Mutations in a minibinder against a Hymenobacter STAS domain-containing protein

Target sequence: MPAQTLTIQFGGPPTNQGISVRGTCTTAEEAQCLQEALAKAIARGSDTLWVDCQQLRSVSYVGQQAIFQAEQQARLAHLIIYWCGMSSALIQELSATGLYLLLRSLPATRYQGPESVRQGRATVFEC

Starting binder sequence: SKEKYLKKLKKARKAIKRRLARAGGSGSSEAQKEIIELMQELLNYLEEEIEEEEEKLKAAAKKN

The two are predicted to dock like this:
Amino acid sequence: MPAQTLTIQFGGPPTNQGISVRGTCTTAEEAQCLQEALAKAIARGSDTLWVDCQQLRSVSYVGQQAIFQAEQQARLAHLIIYWCGMSSALIQELSATGLYLLLRSLPATRYQGPESVRQGRATVFEC
Amino acid sequence: SKEKYLKKLKKARKAIKRRLARAGGSGSSEAQKEIIELMQELLNYLEEEIEEEEEKLKAAAKKN
């Protein structure tokens, strides 16, 4: 499949926000969308951001830069991002550059953000 | 703890340096060059972060 539509959903209060990222993040436009969604949540939140990655299949170089920028912004804001449910293939992709080493990765079962986000019953982030 | 965080950063720095050494070589593909650039950006970030955290620990020890 040459394209799997990137879909981002978000929800929850500033003290317990969640984002789900589904599909692939391959193009510059998709990476910018991901960066904007993460940046907005980080700016709104106070302590943690929960990211559900269970349906995130692949993240190219530009998408990895968006993830890296989000981690830098979160550090400046004293906010912790938890990346939950990454597949082994995605972990391998992020490990090839070393980006995975900077991430707090958890199994899907340890996701503590809003369930509506994880279940796909949350607001779609419009790019 | 701050000492635990610093240890994690140094471990990541070492691992990324190893990845850069394995990826090296002129004539790399365009995709490989982009990956190398990202690894260099990550390494630069880690070097700055490690330096900053070491200064915090040095300052805290001096105050005690």
């Amino acid at each position: 499949m040459p394209a799997q539509t990137l879909t981002i959903q978000f929800g929850g209060p500033p003290t317990n926000q969640g984002i789900s990222v589904r599909g692939t993040c391959t193009t510059a436009e998709e990476a910018q969308c991901l960066q904007e969604a993460l940046a907005k949540a980080i700016a709104r939140g106070s302590d943690t951001l929960w990211v559900d990655c269970q349906q995130l299949r692949s993240v190219s170089y530009v998408g990895q830069q968006a993830i890296f920028q989000a981690e830098q912004q979160a550090r400046l804001a004293h906010l912790i991002i938890y990346w939950c449910g990454m597949s082994s293939a995605l972990i391998q992709e992020l490990s090839a550059t070393g980006l995975y080493l900077l991430l707090r990765s958890l199994p899907a079962t340890r996701y503590q953000g809003p369930e509506s986000v994880r279940q796909g019953r949350a607001t779609v982030f419009e790019c | 703890s701050k000492e635990k965080y610093l240890k994690k950063l140094k471990k990541a720095r070492k691992a990324i340096k190893r990845r850069l050494a394995r990826a090296g070589g002129s004539g790399s593909s365009e995709a490989q060059k982009e990956i190398i650039e990202l690894m260099q950006e990550l390494l630069n970030y880690l070097e700055e972060e490690i330096e900053e955290e070491e200064e915090k620990l040095k300052a805290a020890a001096k105050k005690n």

Every structure and effect described here was computed by modelling the complex, and none was measured.

1. E41V+Y45H was computed to be unfavorable, so the starting design remained the parent. On the binder's second helix, Glu41 had hydrogen-bonded to target Gln65, while Tyr45 lay against target Phe68, Gln72, Arg75 and Leu102. The mutant could not be placed reliably. Valine cannot form that bond and histidine offers a smaller ring, so either could have been responsible.

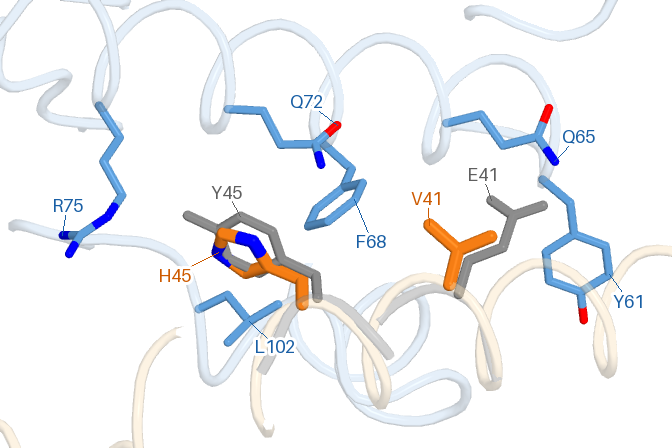
E41V+Y45H near target Gln65, Phe68 and Arg75, with old side chains gray, new ones orange and target residues blue. Here and below, any dashes link polar atoms that lie close in one sampled model; the discussion ignores those that don't recur across predictions.

2. Predicted affinity was lower for E34V+M39F. In the parent's second helix, Glu34 touched target Tyr61 and Met39 touched target Thr97. A rigid phenyl ring may fit poorly where methionine can bend, but the mutant's docking was too uncertain to show this.

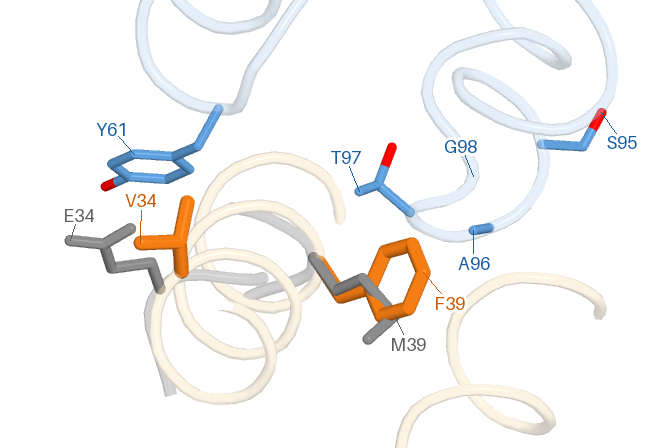
E34V+M39F laid onto the parent's pose, beside target Tyr61 and Thr97.

3. E34V alone lowered predicted affinity. Binder Val34 met target Tyr61 just as glutamate had, so the contacts left the loss unexplained. Valine's poor helix-forming tendency may have contributed.

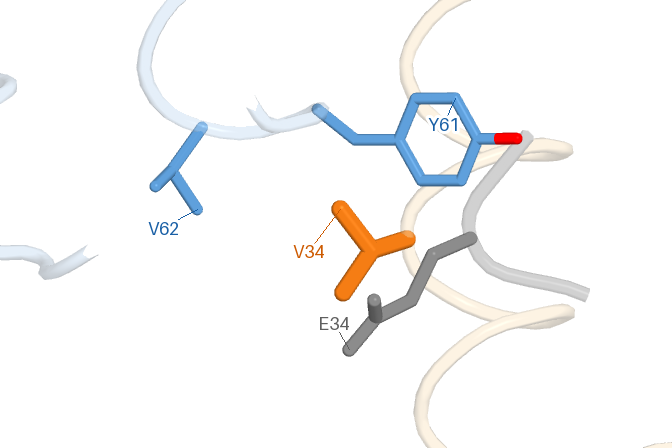
E34V beside target Tyr61 and Val62.

4. L46F+E49S+K56L left predicted affinity about the same and was not kept. Binder Phe46 reached target Leu101 as well as Leu102, while Ser49 replaced a salt bridge to target Arg75 with a hydrogen bond. Binder position 56 made no lasting contact in either form. Extra nonpolar contact may have offset the lost charge pair.

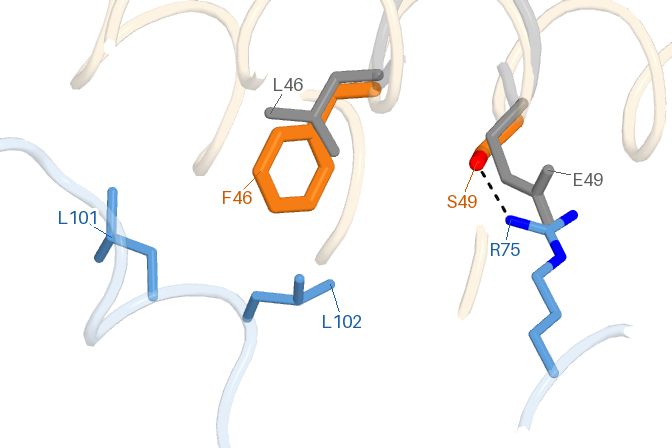
L46F+E49S with target Arg75, Leu101 and Leu102.

5. R19H was computed to be strongly unfavorable. From the binder's first helix, Arg19 had hydrogen-bonded to the backbone of target Ser95 and rested on Thr97. The mutant had no dependable binding mode, suggesting that arginine's length or charge helped seat the binder.

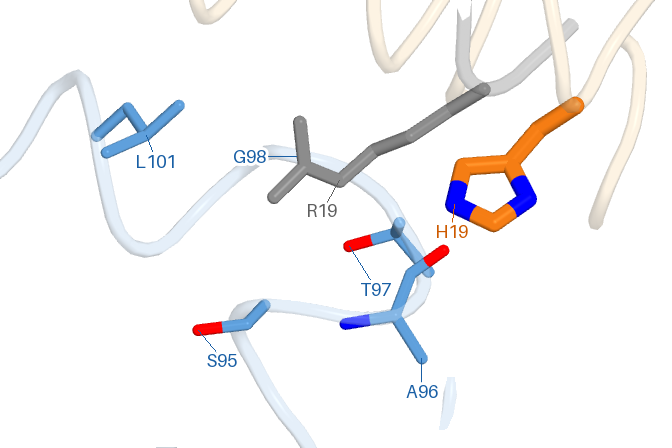
R19H near target Ser95, Ala96 and Thr97.

6. With I35K, predicted affinity was much higher, and this mutant became the parent. Ile35, on the binder's second helix, had only grazed target Tyr61 and Thr97, whereas lysine settled against both. Its longer, unbranched chain probably spanned the gap while leaving the charged tip in water.

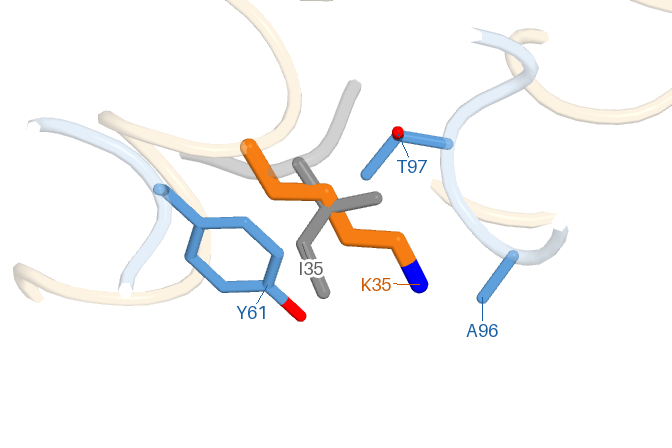
I35K with target Tyr61 and Thr97.

7. Y45W+E49V was computed to be favorable and was carried forward. Binder Tyr45 had covered target Phe68 and Arg75 in this parent, and the larger tryptophan extended to Gln72 and Leu102. Binder Val49 still touched target Arg75, and the salt bridge it gave up passed to binder Glu53. Broader aromatic coverage with a preserved charge pair was a plausible explanation, though neither mutation was tested alone.

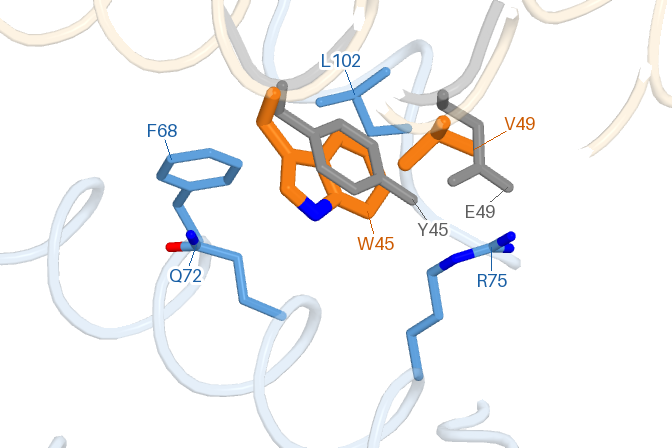
Y45W+E49V with target Phe68, Gln72, Arg75 and Leu102.

8. A12F+E34W+K35H gave much lower predicted affinity. Binder Ala12 had sat against target Leu101, with binder Glu34 and Lys35 both on target Tyr61. Bulky rings might have crowded these sites, or the lysine's reach might have been missed, but no trustworthy complex emerged to distinguish these possibilities.

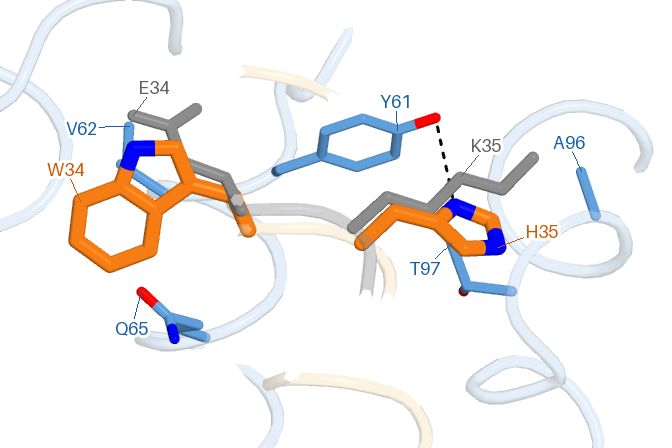
E34W+K35H near target Tyr61, Val62 and Thr97.

9. R19A+N44K+E55K was computed to be unfavorable. Binder Ala19 lost the hydrogen bond to target Ser95 and merely brushed Ala96, while binder Leu42 slipped off target Leu102. Binder positions 44 and 55 had no persistent contacts before or after. Removing arginine was therefore the likeliest cause, although the added lysines could have mattered through their charge.

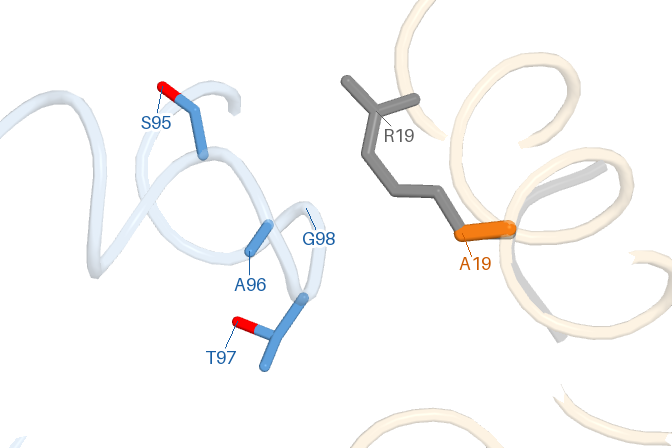
R19A beside target Ser95 and Ala96.

10. K14A+E41N+L42M raised predicted affinity, and all three mutations entered the parent. Binder Met42 kept leucine's contacts with target Phe68, Leu99 and Leu102 and added Thr97, perhaps because its flexible chain molded to this largely nonpolar patch. Binder Asn41 preserved the hydrogen bond to target Gln65, and binder Ala31 came against target Tyr61. Binder position 14 stayed out of the interface. No single mutation could be credited.

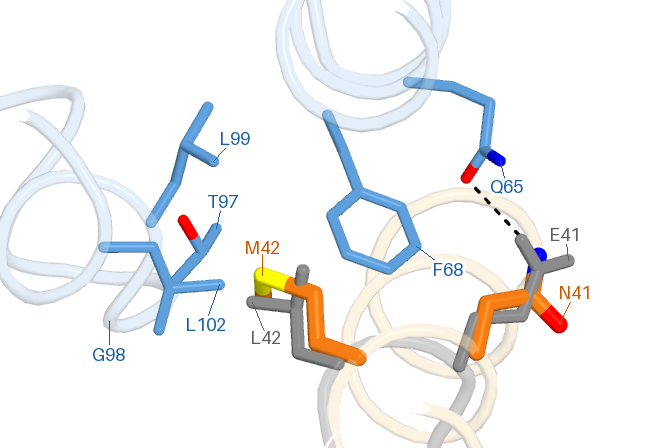
E41N+L42M with target Gln65, Phe68, Thr97, Leu99 and Leu102.

11. For E34M+W45S, predicted affinity was lower. Binder Met34 retained contact with target Tyr61 and Val62. Binder Ser45 touched target Phe68 and hydrogen-bonded to Gln72 but no longer reached Arg75 or Leu102. The binder also lost its Glu53 salt bridge and the contacts of Ala12 and Ala31. A small polar group apparently could not replace the broad indole ring.

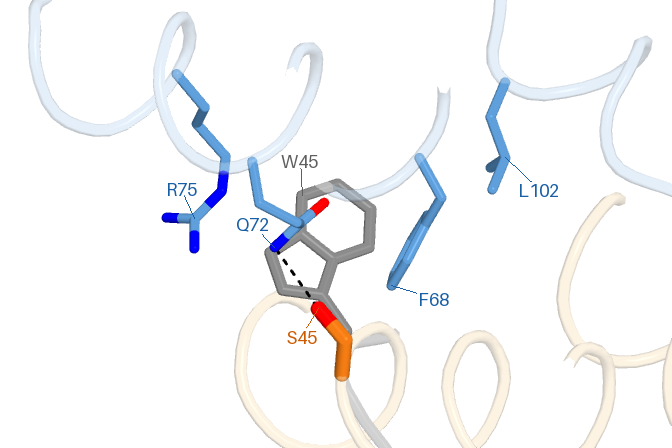
W45S with target Phe68, Gln72, Arg75 and Leu102.

12. A31I+M39F+N41L was computed to be highly unfavorable. Binder Leu41 leaned on target Gln65 and Phe68 without asparagine's hydrogen bond. Binder Ile31 and Phe39 kept their respective target partners, Tyr61 and Thr97, but binder Lys35 and Met42 both lost Thr97. Crowding by the ring or the missing bond may have outweighed a new hydrogen bond from binder Arg19 to the backbone of target Ala96.

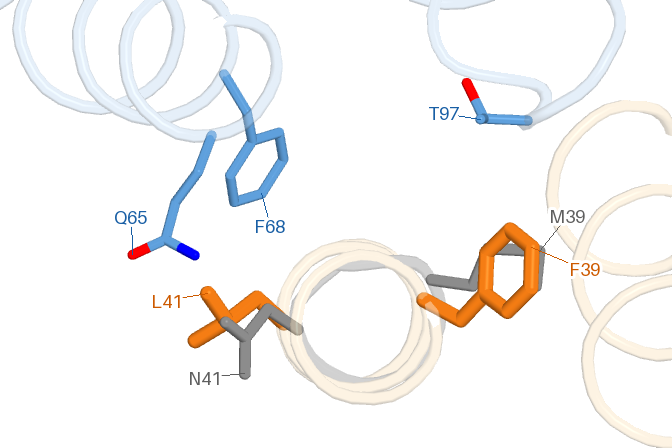
M39F+N41L with target Gln65, Phe68 and Thr97.

13. M39Q was computed to be roughly neutral, and the parent kept methionine. Binder Gln39 stayed against target Thr97 and hydrogen-bonded to its backbone, while binder Met42 lost touch with that residue. This loss, or the cost of taking an amide out of water, may have cancelled the new bond's benefit.

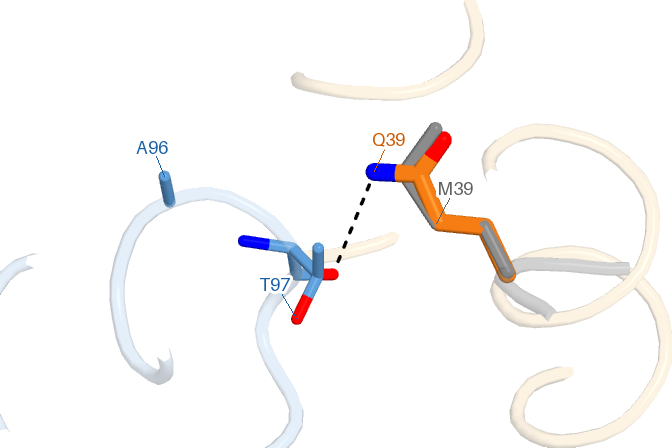
M39Q beside target Ala96 and Thr97.

14. Predicted affinity fell sharply with K8G+K35N+L46K. The shorter binder Asn35 scarcely reached target Tyr61 and Thr97, recalling the original isoleucine. Binder Lys46 brought a charge beside nonpolar target Leu102, and Gly8 may have loosened the first helix, where Ile16 and Arg19 lost their packing against target Gly98 and Thr97. All three mutations could have contributed.

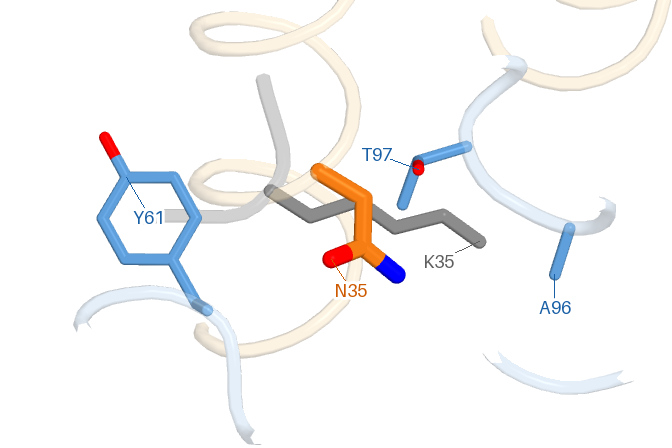
K35N with target Tyr61 and Thr97.

15. A12Y+L38N was computed to be very unfavorable. The binder docked differently, with Tyr12 over target Phe68, Thr97, Gly98, Leu99 and Leu102, largely the patch that binder Met42 had covered. Binder Leu38 had contacted target Gln64, Gln65 and Thr97, whereas Asn38 met Tyr61. Tyrosine may have been too large for alanine's site, or losing leucine may have removed an anchor.

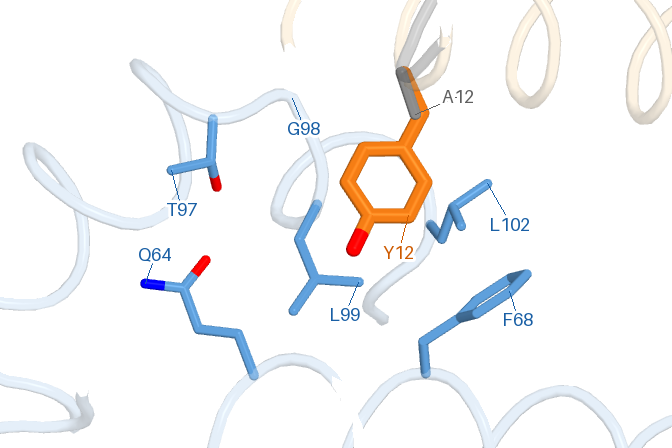
A12Y near target Phe68, Leu99 and Leu102, with the parent laid onto the new pose.

16. R19H+W45L had far lower predicted affinity than the parent. Binder His19 here kept the backbone hydrogen bond to target Ser95, so its contacts did not explain the drop, although R19H alone had been costly. Binder Leu45 held target Phe68 and Gln72 but lost Arg75 and Leu102, and binder Met42 also left Leu102. This again suggested a need for a broad ring at binder position 45.

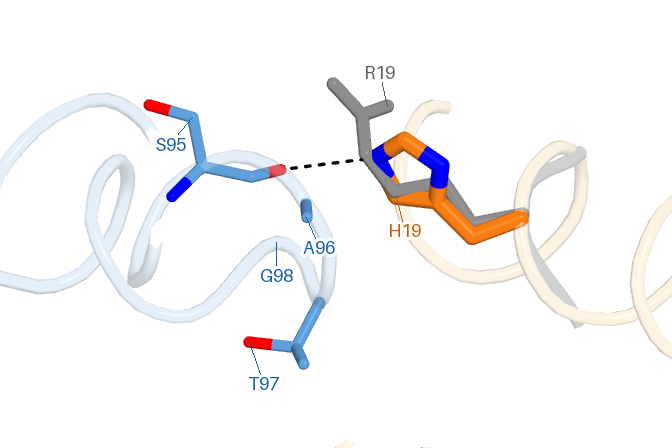
R19H with target Ser95, Ala96 and Thr97.

17. L38Q was computed to be strongly unfavorable. Binder Gln38 hydrogen-bonded to target Gln64 but gave up leucine's snug fit against Gln64, Gln65 and Thr97. Binder Ala31 and Glu34 parted from target Tyr61, and new first-helix contacts with target Leu103 and Arg104 did not compensate. Despite its polar neighbors, this position seemed to need nonpolar bulk.

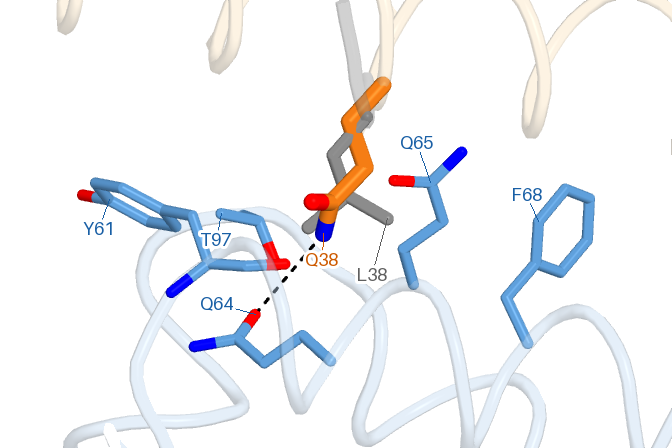
L38Q with target Tyr61, Gln64, Gln65 and Thr97.

The best design overall was mutant 10, carrying K14A+I35K+E41N+L42M+Y45W+E49V. Its predicted affinity was much higher than the starting design's, and its interface was modelled with confidence.

Final binder sequence: SKEKYLKKLKKARAAIKRRLARAGGSGSSEAQKEKIELMQNMLNWLEEVIEEEEEKLKAAAKKN

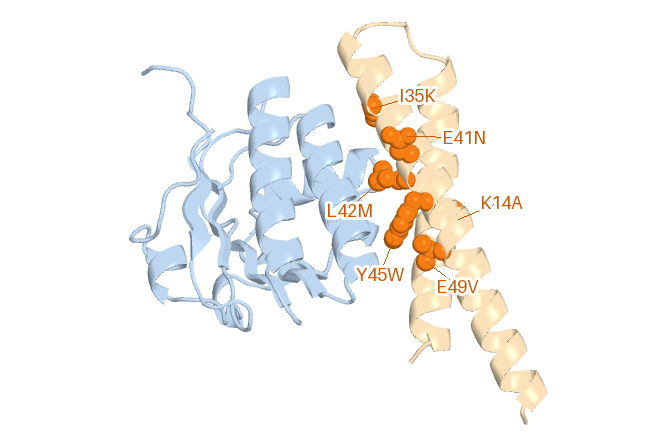
The final complex, with the target pale blue, the binder pale orange and side chains that differ from the start as orange spheres.

The predictions favored a binder whose second helix carried most of the interface. They preferred a long Lys35 reaching target Tyr61 and Thr97, and a nonpolar Leu38 against target Gln64, Gln65 and Thr97. On the first helix, they preferred Arg19 at the backbone of target Ser95. Single mutations supported each of these choices. Combined mutations also pointed to a flexible, nonpolar Met42 and a broad, aromatic Trp45 over target Phe68 and Leu102, along with a hydrogen-bonding side chain at binder position 41 for target Gln65. Binder Glu52 and Glu53 paired with target Arg75 in the final model, though binder Lys56 left a like charge nearby.

In the binder, the predictions argued against a polar residue at position 38, histidine at 19 and valine at 34. With less certainty, they disfavored bulky rings at 12 and 39, smaller side chains at 35 and 45, and a charge at 46. New hydrogen bonds brought no predicted gain where they came at the expense of packing.